# An antibody Fv against a Clostridium ATP synthase delta/epsilon protein

The surface covered by this Fv had two parts. One was a patch of β-strand and loop made largely of small and nonpolar residues. The other was a helical region rich in arginine and lysine, with a connecting loop that presented a tryptophan. Both belonged to the ATP synthase delta/epsilon chain alpha-helix domain-containing protein from Clostridium.

Target sequence: MSSTFKMQIITPEKTAFDGDIQSITVQTGEGYIELMARHESILLKTLPTIAKVILGDGTKAEYFISGGIAKFEGNELKLCVGALETKEDIDLGRAKEAKDRAEKRLKESNWNEKRAQAALQRSILRIRLKEQ

Starting Fv: VH: EVQLVESGGGLIQPGGSLRLSCAASGLYVYLNYMSWVRQAPGKGLEWVSVIDTDGNTYYADSVKGRFTISRDNSKNTLYLQMNSLRAEDTAVYYCARDKDEGESWGQGTLVTVSS VL: DIQMTQSPSSLSASVGDRVTITCQASQDISDVLNWYQQKPGKAPKLLIYDADHLETGVPSRFSGSGSGTDFTFTISSLQPEDIATYYCQQDFSLPLTFGQGTRLEIK

Here is the predicted structure of the unmutated complex.
Amino acid sequence: MSSTFKMQIITPEKTAFDGDIQSITVQTGEGYIELMARHESILLKTLPTIAKVILGDGTKAEYFISGGIAKFEGNELKLCVGALETKEDIDLGRAKEAKDRAEKRLKESNWNEKRAQAALQRSILRIRLKEQ
Amino acid sequence: EVQLVESGGGLIQPGGSLRLSCAASGLYVYLNYMSWVRQAPGKGLEWVSVIDTDGNTYYADSVKGRFTISRDNSKNTLYLQMNSLRAEDTAVYYCARDKDEGESWGQGTLVTVSS
Amino acid sequence: DIQMTQSPSSLSASVGDRVTITCQASQDISDVLNWYQQKPGKAPKLLIYDADHLETGVPSRFSGSGSGTDFTFTISSLQPEDIATYYCQQDFSLPLTFGQGTRLEIK
Repeated sequence: MSSTFKMQIITPEKTAFDGDIQSITVQTGEGYIELMARHESILLKTLPTIAKVILGDGTKAEYFISGGIAKFEGNELKLCVGALETKEDIDLGRAKEAKDRAEKRLKESNWNEKRAQAALQRSILRIRLKEQ
Repeated sequence: EVQLVESGGGLIQPGGSLRLSCAASGLYVYLNYMSWVRQAPGKGLEWVSVIDTDGNTYYADSVKGRFTISRDNSKNTLYLQMNSLRAEDTAVYYCARDKDEGESWGQGTLVTVSS
Repeated sequence: DIQMTQSPSSLSASVGDRVTITCQASQDISDVLNWYQQKPGKAPKLLIYDADHLETGVPSRFSGSGSGTDFTFTISSLQPEDIATYYCQQDFSLPLTFGQGTRLEIK
């Protein structure tokens, strides 16, 4: 019997996930962290990544998440992110166009270089999730 | 749906101070580049300030040292603190999200600096 | 600072006409140029980014072109709802700067 905890993933538009899970792995500024049942209380900033989830029934799911904040407290996880996308949500054509735009901007020395790097990271992650 | 709602404009005397607010829904202000842009009555658009996702702030020369852009992540609100106001600061002030995730603008709030 | 010079400052055209507005940057800005539409009493609306990319939901009669210092905005067949002031804006370097605007009216 695998221990579970409640997770909500909240985007600005909606609660995009609400259910019991066994674990989730997300990226932070200090590397990847796996959150499991009865994890100590923690508040952390998450980075864009392909989040790896073991659902309550033991099946595996993967989601693109953009950056946000994760709060684990009282055996519940609330993850507030800018976007949550499944493989089915991703338009490969638009993701490739976003990648191409970001790569072009990174070759230009201007004030939006950080924006271009962030957009590149997001587009690469979306393409990776879609094509795997 | 993204909504940006500015408030805090009004009539103020030269040398006064005002704080503008921009309440956001449909986006998280700390995950976006957020800007203030102003438009004097009957005139064109002028960029005022931007805050990036790391919290770095940037200003037009005309307001540098007098205006401060900031945000409160718990309230999902962007601010513009305006000090030492001058007549030439009279404008409608818009808050806006940068185009990378879809550009959005508020309705604007009028600041009038007059004796 | 990068100066953006927009031409013409105003124009009148008939429904169905092809309308062209130009924007010139005081230095090379690559293609990092946006076009905005502003109707009276409203906030600006982004139409075109990166010189030639249409924003989502913008009608295909709007287009842009150019790179470097010379940029063009075109409405292929003017519609009554296109009455507005149009601004170019460079996003290449701070301070971000706008053209002075082009006021478009229908004859």

All structures here were computational predictions, and every outcome was calculated from the modelled interface rather than measured. Numbering is sequential along each chain, not by an antibody scheme. Binder residues are marked VH or VL, and unmarked residues belong to the target. Each variant was made from the current lead, the best design up to that point.

## CDR-H1 and the strand patch

The first variant combined VH Tyr28→Val with VH Leu31→Tyr. The original tyrosine lay against Thr11, Pro12, Cys80 and Val81, and the leucine covered Gly67 and Gly68. The outcome was a predicted loss of binding, so the starting design remained the current lead. The variant could not be placed reliably on the target, and either the smaller side chain at one site or the bulkier one at the other could have been responsible.

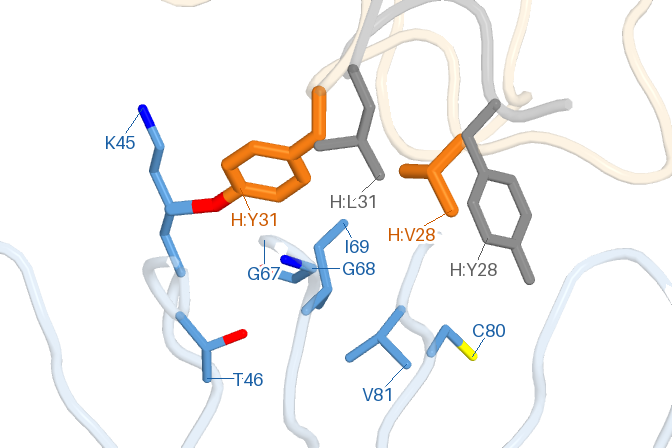
VH Tyr28→Val and VH Leu31→Tyr near Gly67, Gly68, Cys80 and Val81, with old side chains in gray, new ones in orange and target residues in blue. In every panel, a dashed line is a polar contact in that particular model; only those that persist from model to model count as bonds in the text.

VH Tyr30→Phe removed the hydroxyl from a ring that rested on Ile69. Predicted binding went up, and this variant became the current lead. The phenylalanine kept Ile69 and also reached Gly68. Without a hydroxyl needing water or a hydrogen-bond partner, the ring probably settled more easily onto this nonpolar spot.

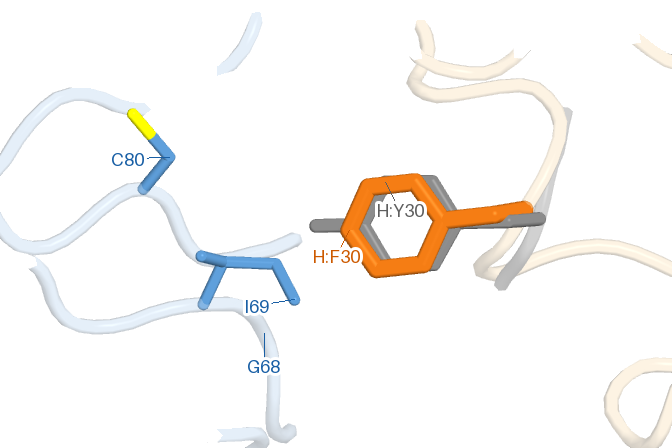
VH Tyr30→Phe with Gly68, Ile69 and Cys80.

VH Tyr28→Gln put a flexible amide in place of the ring spanning Thr11, Pro12, Cys80 and Val81. Introducing it decreased the computed affinity. Glutamine only grazed Cys80, while nearby VH Phe30 lost Gly68 and VH Leu31 lost Gly67. A new hydrogen bond from VL His53 to Arg101 did not compensate. The ring seemed to help seat its neighbours as well as itself.

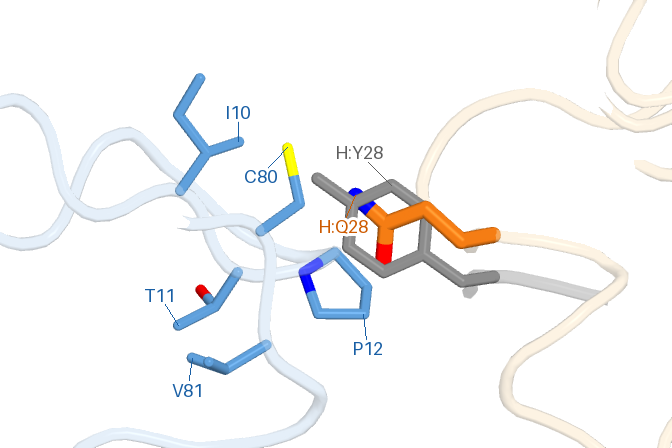
VH Tyr28→Gln with Thr11, Pro12, Cys80 and Val81.

VH Phe30→Leu exchanged the ring over Gly68 and Ile69 for an aliphatic side chain. For this variant, modelled affinity fell relative to the current lead. Leucine retained Ile69 but not Gly68. Glycine leaves its backbone exposed, and a flat ring probably covered that surface better than a branched chain could.

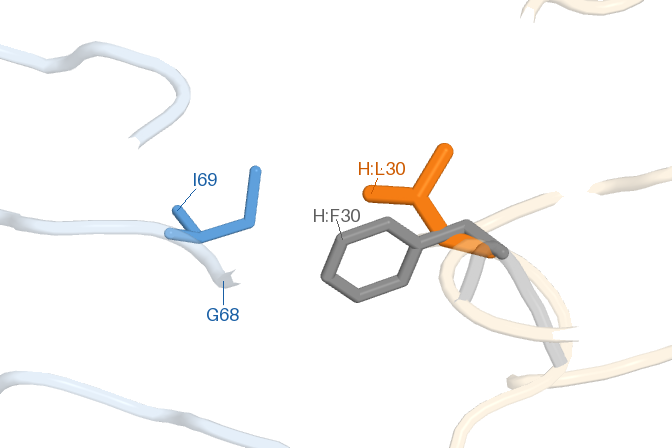
VH Phe30→Leu with Gly68 and Ile69.

## Between the strand patch and the Trp111 loop

VH Leu27→Phe was paired with VL Phe92→Asn. The leucine only brushed Pro12, whereas VL Phe92 leaned on Asn110 and shared a main-chain hydrogen bond with Trp111. Put simply, the pair was predicted to make the Fv stick far less tightly. No dependable binding mode emerged. Asparagine can form the same backbone bond, so the lost ring or the added bulk in CDR-H1 may have been the trouble.

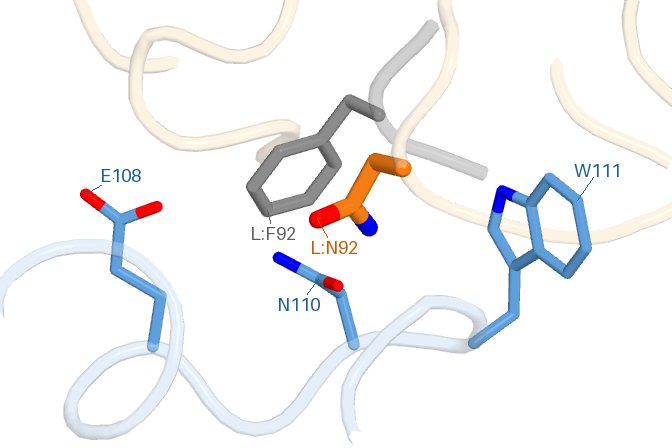
VL Phe92→Asn with Glu108, Asn110 and Trp111.

The next variant carried VH Tyr33→Asn and VL Ser93→Tyr. VH Tyr33 sat against Trp111, Asn112 and Arg115 and hydrogen-bonded to Asn112, while the serine scarcely met Trp111. This yielded a binder expected to grip less firmly than the current lead. The asparagine made only glancing contact with Trp111 and Arg115, and the new VL tyrosine found Ser109. That peripheral contact probably could not replace an aromatic ring near the middle of the site.

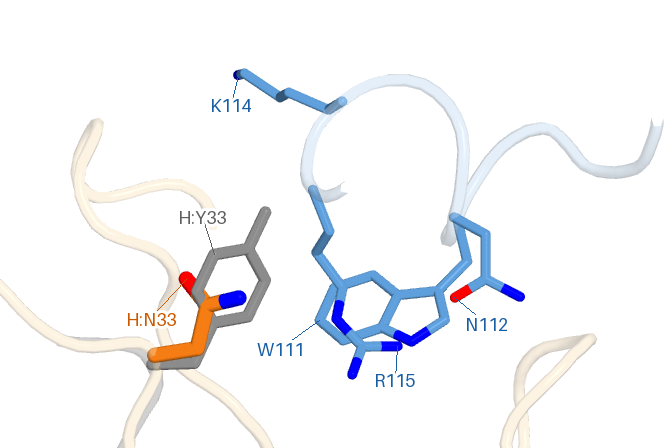
VH Tyr33→Asn with Trp111, Asn112, Lys114 and Arg115.

VH Tyr28→Asn placed a short amide where the ring had covered Thr11, Pro12, Cys80 and Val81. The outcome was a large predicted loss of binding. The complex was too uncertain for its contacts to be read, but together with the glutamine result this suggested that the position needed a broad, largely nonpolar side chain.

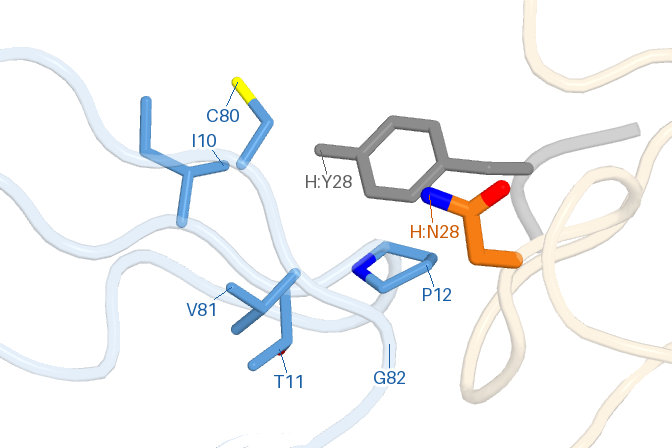
VH Tyr28→Asn with Ile10, Thr11, Pro12, Cys80 and Val81.

In CDR-H2, VH Thr53→Leu enlarged a residue that lay just within reach of Lys45. Computed binding went down against the current lead. Leucine made an equally marginal contact with Ala118, and VH Tyr33 gained a hydrogen bond to the Arg115 backbone. These contacts did not explain the decline.

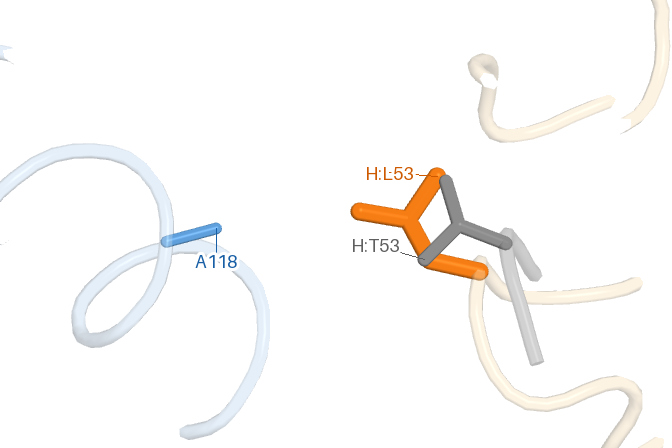
VH Thr53→Leu with Ala118.

VL Leu94→Gly removed a side chain that pressed against Trp111. Introducing it decreased the predicted affinity. Glycine merely skimmed Asn110, Trp111 and Asn112, and the surrounding contacts shifted. VL Ser30 lost its hydrogen bond to Glu108, and Arg105 traded its salt bridge with VL Asp31 for one with VH Asp100. The likeliest cost was poorer burial of the tryptophan, perhaps along with a more flexible CDR-L3.

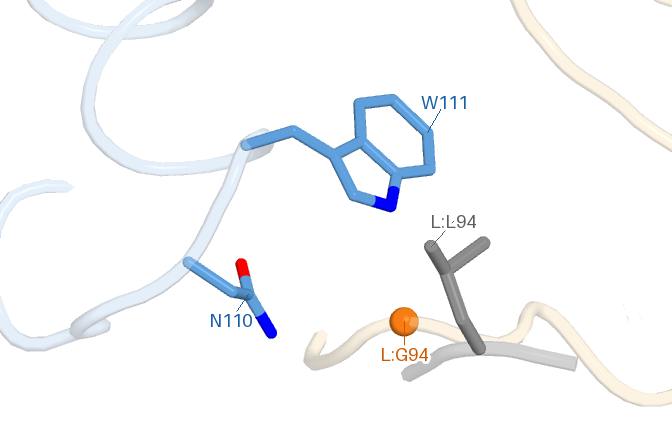
VL Leu94→Gly with Asn110 and Trp111.

## The VL loops and the basic helix

VH Glu103→Asp came together with VL Val32→Tyr. The glutamate had no persistent contact with the target, and the valine touched Arg105. For this variant, predicted affinity rose, and both substitutions passed into the current lead. The tyrosine extended across Arg105, Glu108 and Asn110 and hydrogen-bonded to Glu108 and Asn110, although VL Asp91 gave up a hydrogen bond to Trp111 and its salt bridge to Arg115. A long ring with a polar tip plausibly suited this junction of helix and loop. VH Asp103 still had no steady partner, but neither substitution was tested alone.

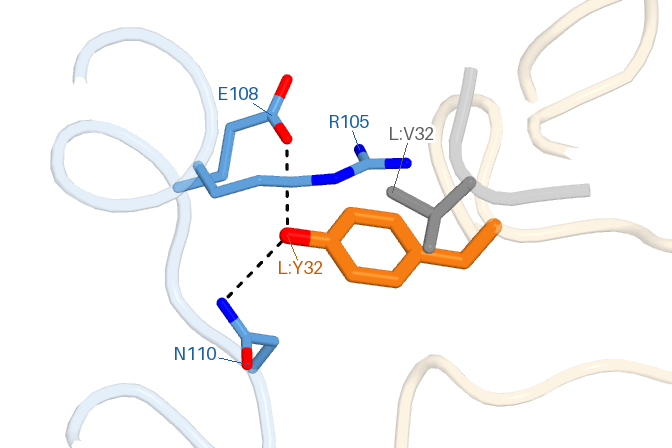
VL Val32→Tyr with Arg105, Glu108 and Asn110.

VH Leu31→Pro and VL Phe92→Pro altered both parts of the interface. The leucine now covered Gly67, Gly68 and Val81, and the phenylalanine lay along Ser109 and Asn110, its backbone bonded to that of Trp111. In short, the Fv was predicted to stick far less tightly. The model gave no trustworthy arrangement of the complex. Proline restricts the backbone and has no amide hydrogen to donate, so it could have distorted either loop.

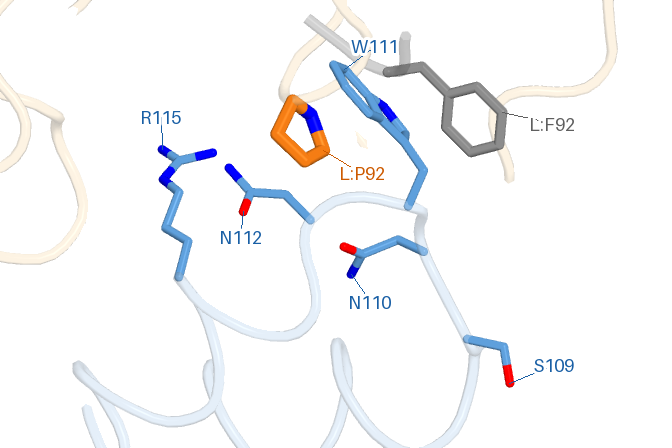
VL Phe92→Pro with Ser109, Asn110, Trp111 and Asn112.

VL Asp31→Gln was combined with VL Phe92→Leu. The aspartate formed salt bridges with Lys104 and Arg105, though it also sat near the like charge of Glu108, and the phenylalanine held the stretch from Ser109 to Trp111. The resulting binder was expected to grip far less firmly. Its position on the target was unresolved. Losing the salt bridges, the ring or both presumably outweighed any relief of repulsion from Glu108.

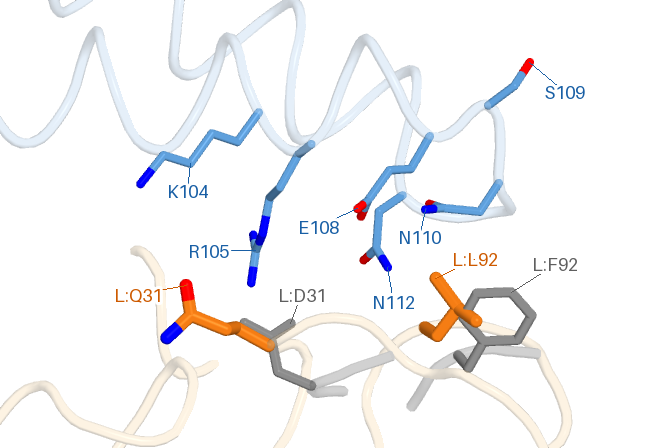
VL Asp31→Gln and VL Phe92→Leu with Lys104, Arg105, Glu108, Ser109 and Asn110.

Another variant joined VH Val50→Lys to VL Asp50→His. The valine bordered Trp111, and the aspartate paired with Arg101 and Arg105. The outcome was a large loss of computed binding, with no credible placement of the Fv. Adding a positive charge beside the tryptophan and removing a negative one beside the arginines could each have hurt on such a basic surface.

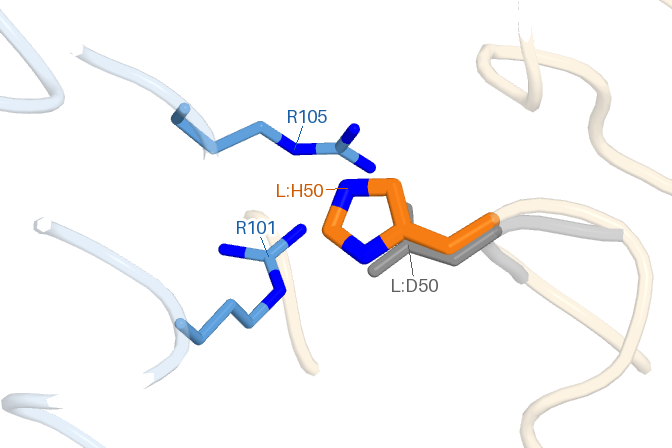
VL Asp50→His with Arg101 and Arg105, the variant superimposed on the earlier design's pose.

## CDR-H1 and the VL side of the site

VH Tyr28→Trp was made alongside VH Tyr58→Ser. In the current lead, VH Tyr28 covered Thr11, Pro12, Cys80 and Val81 and hydrogen-bonded to the Ile10 backbone, while VH Tyr58 had no lasting target contact. Predicted binding went up, and both substitutions were carried forward. The indole lay across Ile10, Thr11, Pro12 and Cys80 and hydrogen-bonded to the Val81 backbone. Elsewhere, Asn112 left VH Tyr33 for VL Tyr32, and the backbone hydrogen bond of VL Asp91 moved from Trp111 to Asn112. A broader ring that could still donate a hydrogen bond was the likely benefit, though a contribution from the serine could not be excluded.

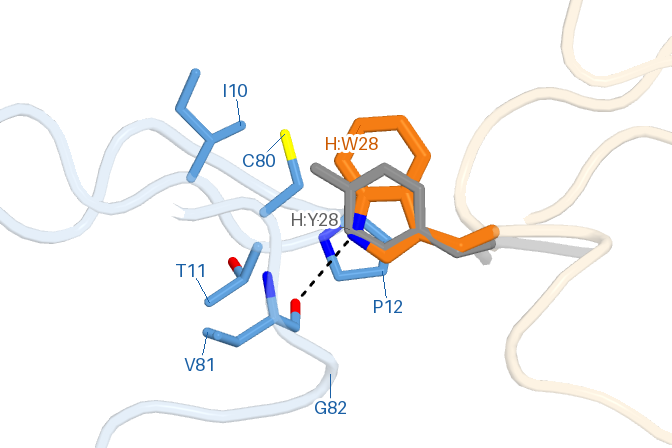
VH Tyr28→Trp with Ile10, Thr11, Pro12, Cys80 and Val81.

VH Phe30→Val shortened the side chain lying over Gly68 and Ile69. For this variant, modelled affinity fell sharply. Valine hardly reached Ile69, and across the interface the main-chain bond between VL Phe92 and Trp111 disappeared. As with leucine, hydrophobicity alone seemed insufficient without the reach and flat face of the phenyl ring.

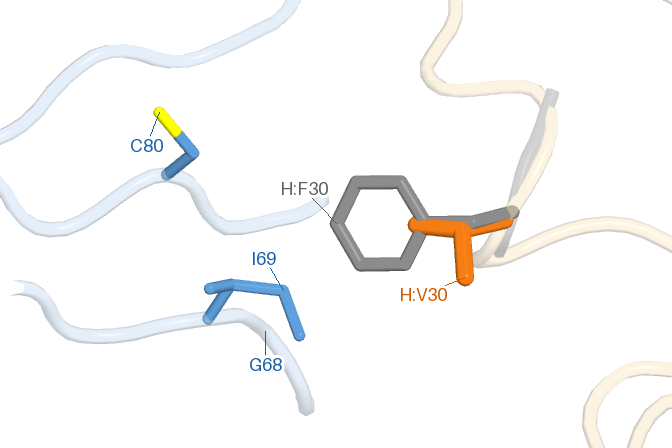
VH Phe30→Val with Gly68, Ile69 and Cys80.

VH Gly26→Pro was paired with VL Tyr32→Phe. The glycine sat at the fringe of Pro12 and Glu13. The tyrosine contacted Arg105, Glu108, Asn110 and Asn112, with hydrogen bonds to Glu108 and Asn110. Put simply, this Fv was predicted to stick far less tightly. No reliable complex was obtained. Phenylalanine lacks the hydrogen-bonding hydroxyl, but proline may also have bent CDR-H1, so the loss could not be assigned to either alone.

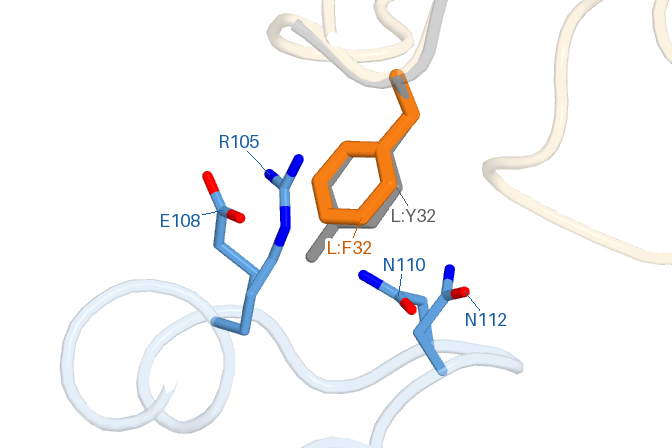
VL Tyr32→Phe with Arg105, Glu108, Asn110 and Asn112, the variant superimposed on the earlier design's pose.

VL Asp50→Pro removed the carboxylate that bridged Arg101 and Arg105. It yielded a binder computed to grip less firmly than the current lead. Proline kept only a faint contact with Arg105, and the salt bridges from VH Asp100 to Arg101 and from VH Glu101 to Arg115 were also lost. New hydrogen bonds from VL Asp91 to Trp111 did not make up the difference. The missing charge was the probable cause, consistent with the histidine variant, although proline's rigidity may have contributed.

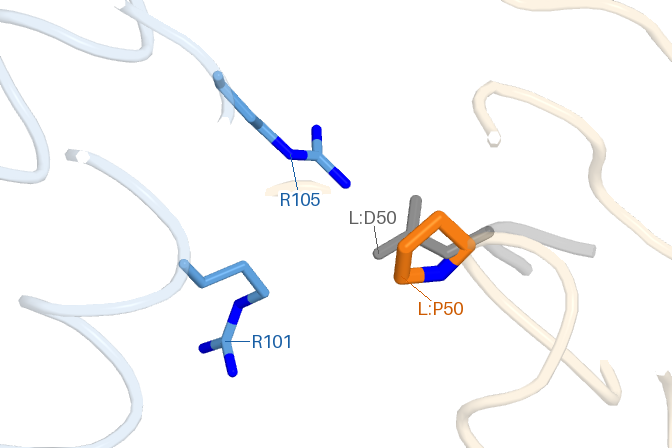
VL Asp50→Pro with Arg101 and Arg105.

## The whole interface

The best design carried VH Tyr28→Trp, VH Tyr30→Phe, VH Tyr58→Ser, VH Glu103→Asp and VL Val32→Tyr. It was predicted to bind far better than the starting Fv, with moderate confidence in the modelled interface.

Final Fv: VH: EVQLVESGGGLIQPGGSLRLSCAASGLWVFLNYMSWVRQAPGKGLEWVSVIDTDGNTSYADSVKGRFTISRDNSKNTLYLQMNSLRAEDTAVYYCARDKDEGDSWGQGTLVTVSS VL: DIQMTQSPSSLSASVGDRVTITCQASQDISDYLNWYQQKPGKAPKLLIYDADHLETGVPSRFSGSGSGTDFTFTISSLQPEDIATYYCQQDFSLPLTFGQGTRLEIK

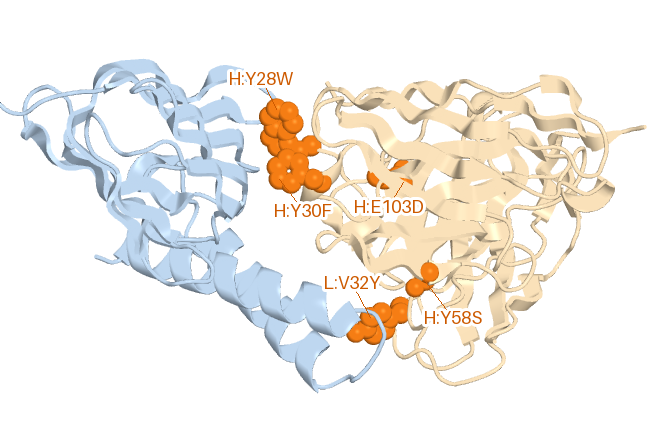
The whole final complex, with the target in pale blue, the binder in pale orange and side chains that differ from the start as orange spheres.

On the strand patch, the predictions favored broad aromatic side chains: tryptophan at VH 28 across Ile10, Thr11, Pro12 and Cys80, and phenylalanine at VH 30 over Gly68 and Ile69, with VH Leu31 alongside. Amides fared worse at VH 28, as did tyrosine, leucine and valine at VH 30.

Around Trp111, they favored keeping a largely nonpolar enclosure of VH Tyr33, VH Val50, VL Leu94 and VL Leu96, with VL Phe92 pairing backbone to backbone. Beside it, the preferred design had tyrosine at VL 32, offering a ring to Arg105 and hydrogen bonds to Glu108 and Asn110.

Facing the basic helices, they favored carboxylates. VL Asp31 and VL Asp50 between them met Arg101, Lys104 and Arg105. VH Asp52 and VH Asp54 met Lys114, and the acidic residues of CDR-H3 met Arg101 and Arg115, though these VH salt bridges were never tested by substitution. Overall, the predictions argued against shrinking the contacting rings, uncovering Trp111, removing acids or adding a base opposite the basic surface, and putting proline into the contact loops, with the caution that several of these lessons rested on paired substitutions.